User: What is the target, and where does the binder sit on it?

Target: MRWTVEFDDARGAAIVRTSGVFDHAAHARMVEDIVSRPEWRPGHPVLFDHRDLDFGDAGYQHMLAAADNHRAHDQQIGAARSALVMKSPADFGRARQFEQMVEGVVRADLAVFTDEDAAWRWLAAGSRAT

Starting binder: MRRISDIYFVLVGDIVYWRVFQRDEGEEEWRLVREDEIDLSPFETEEDHEEFIRVFFDGAAALYGNAPVYRLRR

Model: The target is a SpoIIAA-like protein from Gemmatimonadota. The site centers on its helical stretch from Pro89 to Met101, along with Tyr60 and nearby loop residues. The 74-residue minibinder meets it with a helix, two strands and a loop. All structures and outcomes here are predicted, not measured.

User: Might the L63Q variant be expected to bind the target more poorly?

Model: No; it is predicted to bind far better, and becomes the running best. Leu63, on the binder's helix, has no stable contact. Gln63 rests against target Tyr60 and hydrogen-bonds to target Gln97. Having an amide beside a polar partner apparently outweighs the loss of a salt bridge and a backbone hydrogen bond elsewhere.

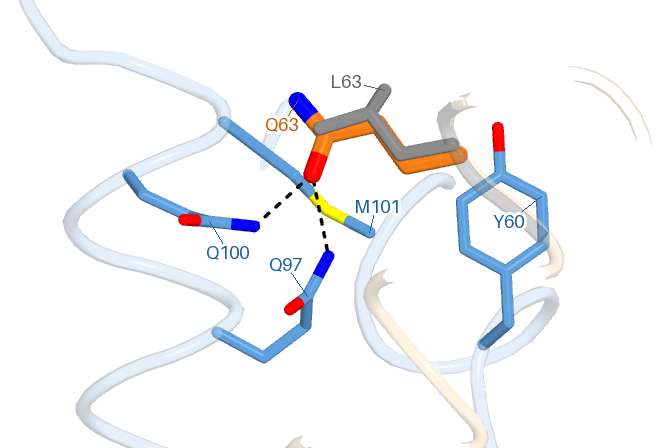
L63Q, with the old side chain gray, the new one orange, and target Tyr60, Gln97, Gln100 and Met101 blue. Throughout, dashed lines are the polar contacts of just the one model drawn; a bond that most other predictions lack is treated as absent in the text.

User: Does A62F tend to improve or spoil binding?

Model: It badly spoils predicted binding. The binder's helical Ala62 already touches target Tyr60, and phenylalanine reaches target Gln61 too. Despite that added contact, the ring may be too bulky here.

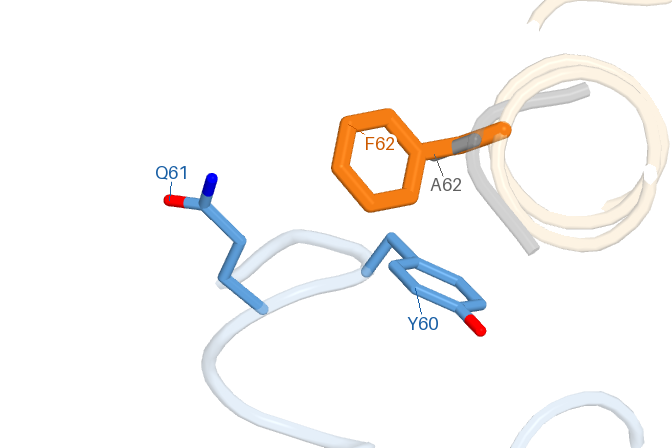
A62F beside target Tyr60 and Gln61.

User: After L40G, does the binder bind more or less avidly?

Model: Much less avidly, the prediction suggests. Leu40, in a binder loop, only grazes target Phe92, and glycine loses even that. Glycine may also loosen the loop, which would fit the neighboring helix losing contacts with target Ala90 and Gly93.

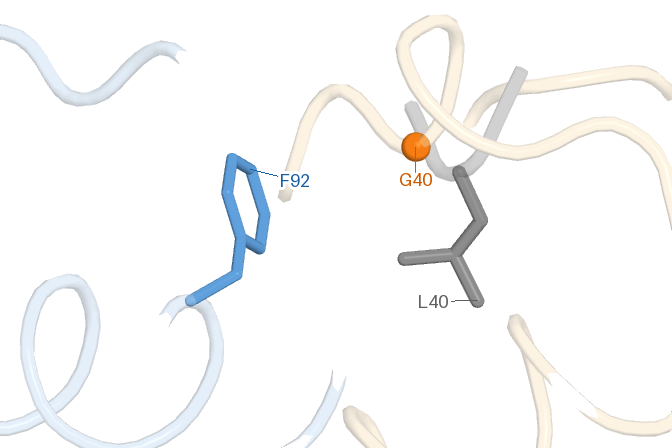
L40G beside target Phe92.

User: Is E51D+A62E tolerated without loss of affinity?

Model: No, predicted affinity drops. On the binder's helix, Glu51 lies against target Pro89 and Ala90 and hydrogen-bonds to the Ala90 backbone, whereas the shorter aspartate scarcely reaches them. Binder Glu62 keeps the contact with target Tyr60. Lost reach is a plausible cause, but either substitution could contribute.

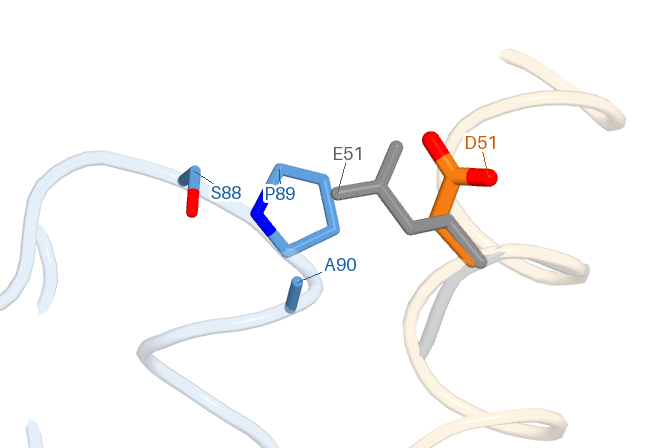
E51D beside target Ser88, Pro89 and Ala90.

User: What would you expect from Q63V+G65R?

Model: Expect much weaker binding. Binder Val63 gives up glutamine's contacts with target Tyr60 and Gln97, while loop position 65 has no lasting contact before or after. The missing amide may matter, but so may replacing a flexible loop glycine.

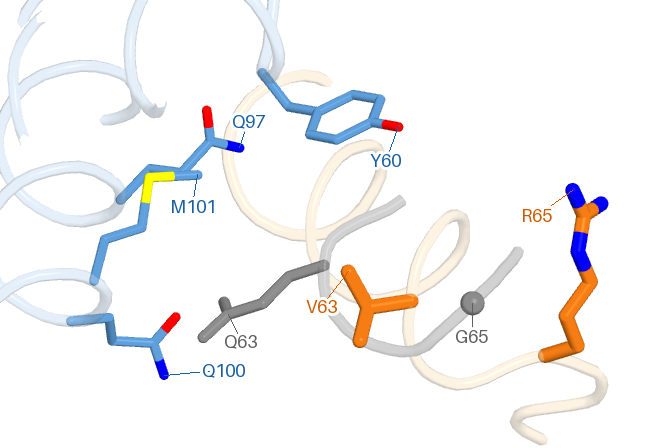
Q63V+G65R with target Tyr60, Gln97, Gln100 and Met101.

User: Evaluate the effect of A60L+Q63V on affinity.

Model: There is no discernible effect on predicted affinity, so the running best still carries only L63Q. Binder helix position 60 trades a backbone hydrogen bond to target Gln97 for packing against Gln100. Val63 loses glutamine's contacts but meets target Met101. The new nonpolar packing may offset the lost bonds.

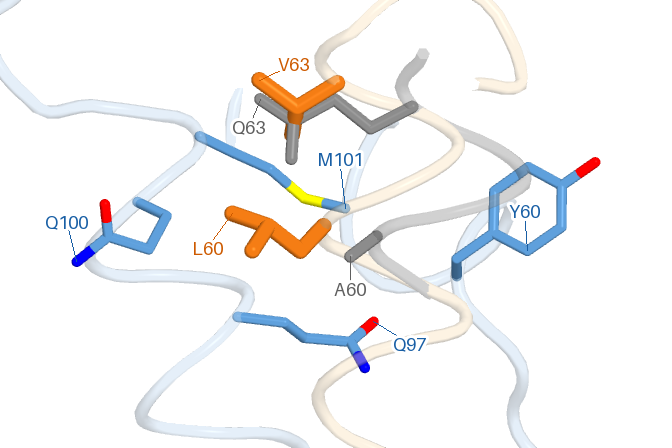
A60L+Q63V with target Tyr60, Gln97, Gln100 and Met101.

User: Might W18F be expected to bind more poorly?

Model: Yes, far poorer binding is expected. Trp18, on the binder's second strand, leans on target Gln100, which the smaller phenylalanine hardly reaches. The broad indole probably fills this space better, and a restored salt bridge from binder Asp36 to target Arg96 does not compensate.

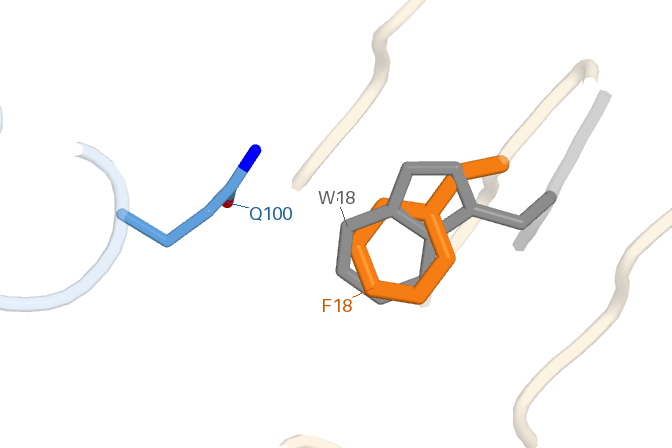
W18F beside target Gln100.

User: Does E51W+F52Y tend to improve or spoil binding?

Model: It is predicted to spoil it severely. The binder's helical Glu51 and Phe52 together cover target Pro89, Ala90, Phe92, Gly93 and Arg96. The variant cannot be placed reliably, so its contacts are unknown, and crowding by two larger side chains is only a guess.

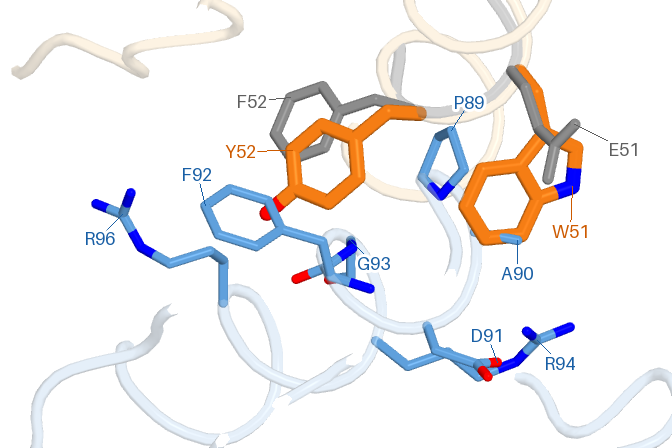
E51W+F52Y laid onto the earlier design's pose, with target residues including Pro89, Ala90, Phe92 and Arg96.

User: After S5L+A62P, is binding more or less avid?

Model: Far less avid, as modelled. Position 5, on the binder's first strand, stays clear of the target, and Pro62 still touches target Tyr60. Binder Glu51 loses its hydrogen bond, and Phe52 its contact with target Pro89. Proline may distort the helix, though this step does not separate it from S5L.

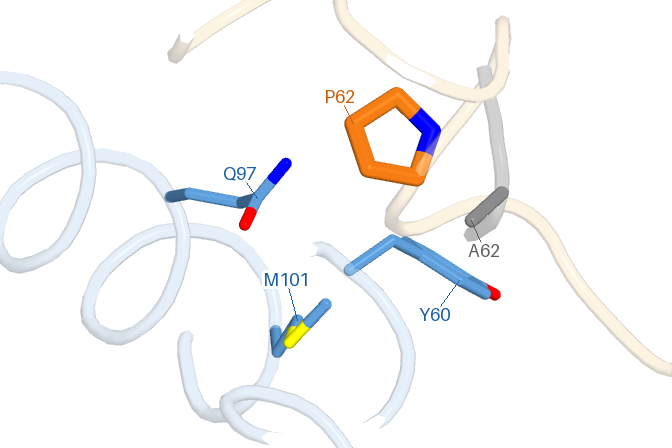
A62P, with the old binder laid onto the new pose, near target Tyr60, Gln97 and Met101.

User: Is R34K+A60L tolerated without loss of affinity?

Model: Yes, and predicted affinity even improves, so both join L63Q in the running best. Lys34, on the binder's third strand, keeps arginine's salt bridge to target Glu103 and adds hydrogen bonds to the side chain and backbone of target Gln100. Binder Leu60 retains the backbone bond to target Gln97. Binder Asp36 regains its salt bridge, while Trp18 eases off Gln100. The richer polar network may explain the gain, but neither substitution can take sole credit.

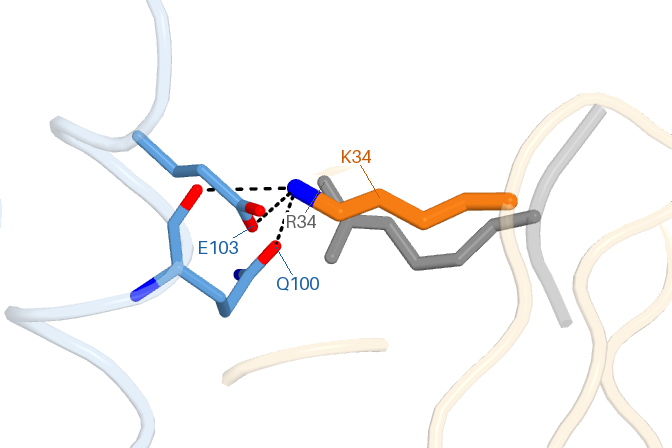
R34K beside target Gln100 and Glu103.

User: What would you expect if W18Y+Q63V were applied?

Model: Expect much weaker binding. Binder position 18 only brushes target Gln100 with either ring. Val63 touches target Tyr60 and Met101 but cannot make glutamine's hydrogen bonds to Gln97 and Gln100. Both changes may cost something, especially as a smaller ring at 18 fares badly on its own in W18F.

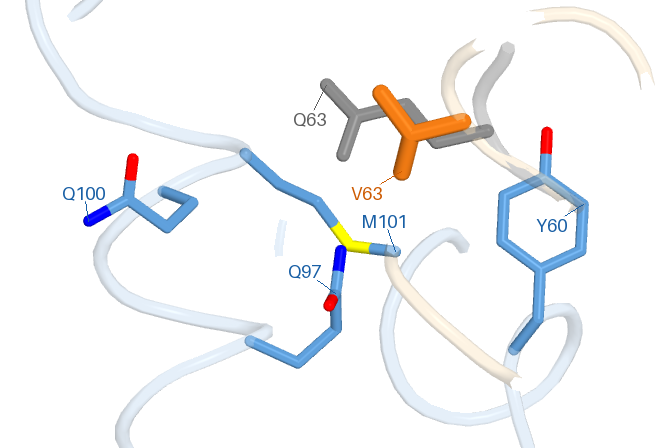
Q63V beside target Tyr60, Gln97, Gln100 and Met101.

User: Evaluate the effect of F43W+E51Y on affinity.

Model: Computed affinity decreases. In the binder's loop, Trp43 covers the same target residues as phenylalanine: Ser88, Pro89, Phe92 and Thr114. Tyr51 loses glutamate's hold on target Pro89 and Ala90, and binder Lys34 and Gln63 also shed contacts. Losing Glu51 is a likely contributor, though the larger Trp43 could share the blame.

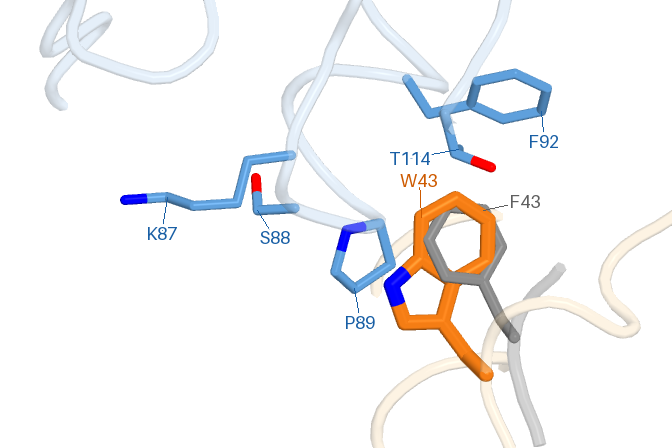
F43W beside target Lys87, Ser88, Pro89, Phe92 and Thr114.

User: Might D39L+F52Y be expected to bind more poorly?

Model: Yes, poorer binding is expected. Position 39, on the binder's third strand, shifts from skimming target Phe92 to skimming Arg96. Binder Tyr52 keeps phenylalanine's packing and adds a hydrogen bond to Arg96, but the salt bridges from binder Lys34 and Asp36 disappear. The hydroxyl may compete for Arg96, or removing a negative charge near that arginine may hurt.

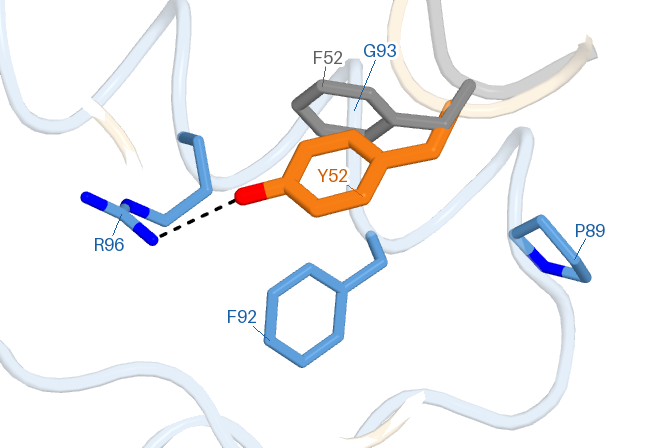
F52Y beside target Pro89, Phe92, Gly93 and Arg96.

User: Does F52V tend to improve or spoil binding?

Model: It improves predicted binding and joins the running best. Binder Val52 still meets target Pro89 and Phe92 but releases Gly93 and Arg96. Meanwhile binder Glu37 gains a backbone hydrogen bond to Arg96, Pro42 settles against Phe92, and Trp18 returns to target Gln100. A smaller nonpolar side chain may let its neighbors seat better, despite the loss of Lys34's salt bridge and Glu51's hydrogen bond.

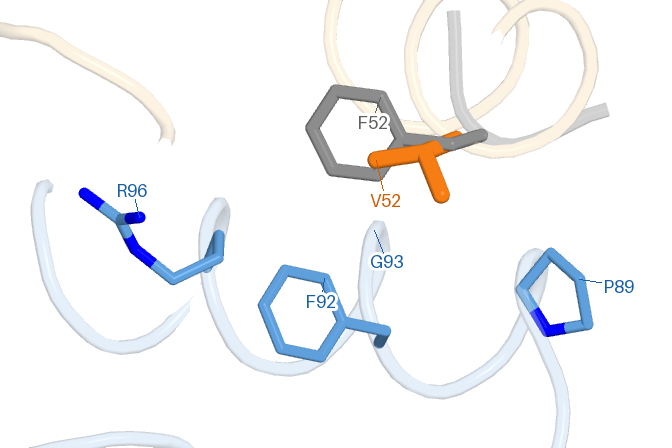
F52V beside target Pro89, Phe92, Gly93 and Arg96.

User: After N66Y, does the binder bind more or less avidly?

Model: Less avidly, by prediction. Neither side chain at this binder loop position steadily touches the target, so direct contacts do not explain it. Binder Leu60 loses its backbone bond to target Gln97, hinting at an indirect shift of the helix.

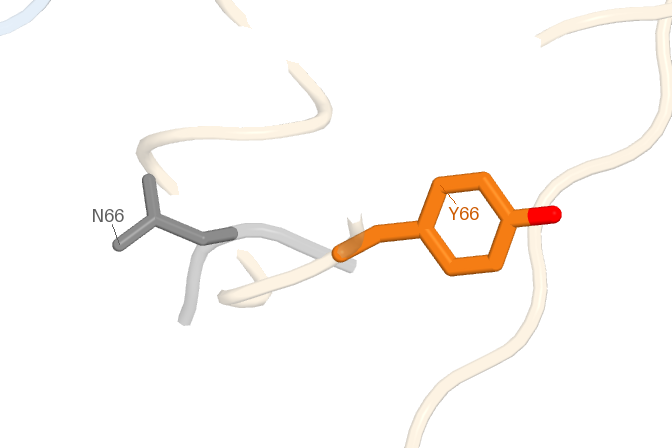
N66Y, with no target residue close enough to be drawn.

User: Is L60S tolerated without loss of affinity?

Model: No, a large loss is predicted. Binder Ser60 makes only glancing contact with target Gln97, and the backbone bonds to it from positions 59 and 60 both vanish, as does a bond from Lys34 to target Gln100. Leucine favors helices more than serine does, so it probably helps hold this backbone in place.

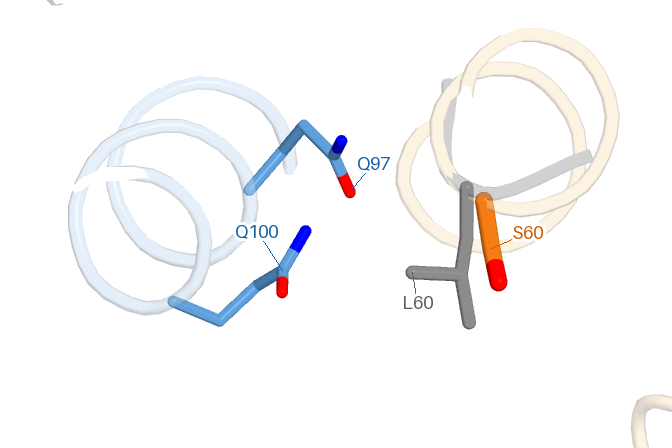
L60S beside target Gln97 and Gln100.

User: Which design ranks highest overall?

Model: The one carrying R34K+F52V+A60L+L63Q. It is predicted to bind far better than the start, with a confidently modelled interface.

Its sequence: MRRISDIYFVLVGDIVYWRVFQRDEGEEEWRLVKEDEIDLSPFETEEDHEEVIRVFFDGLAAQYGNAPVYRLRR

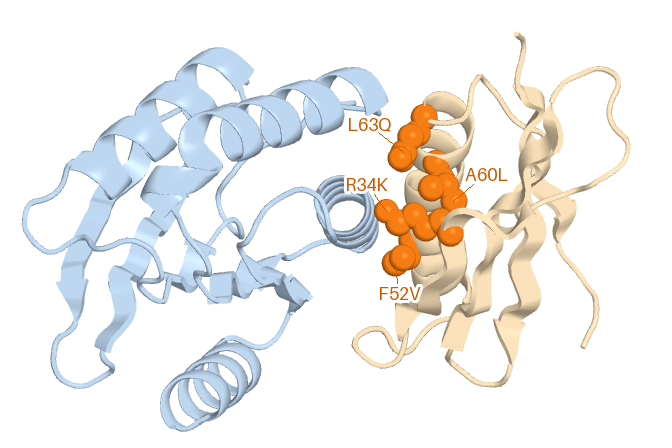
The final complex, with the target pale blue, the binder pale orange, and side chains that differ from the start as orange spheres.

User: What does this target want from a binder?

Model: Around target Pro89 and Phe92, the predictions favor nonpolar cover from binder Pro42, Phe43 and a compact Val52, with Val55 and a long Glu51 reaching target Ala90. Along target Arg96, Gln97 and Gln100, they favor polar partners: binder Asp36, Lys34, the backbone at 59 and 60, and especially Gln63. Binder Trp18, Ile38 and Phe56 pack alongside, and Leu60 seems to support the helix. Positions 36, 38, 42, 55 and 56 are never varied, so their roles rest on contacts alone.

The predictions disfavor a smaller ring at binder position 18, glycine at 40, serine at 60, phenylalanine in place of the small Ala62, and tyrosine at 66. Replacing Glu51, putting tyrosine at 52, or putting glutamate or proline at 62 also looks unfavorable, though that evidence comes only from paired substitutions.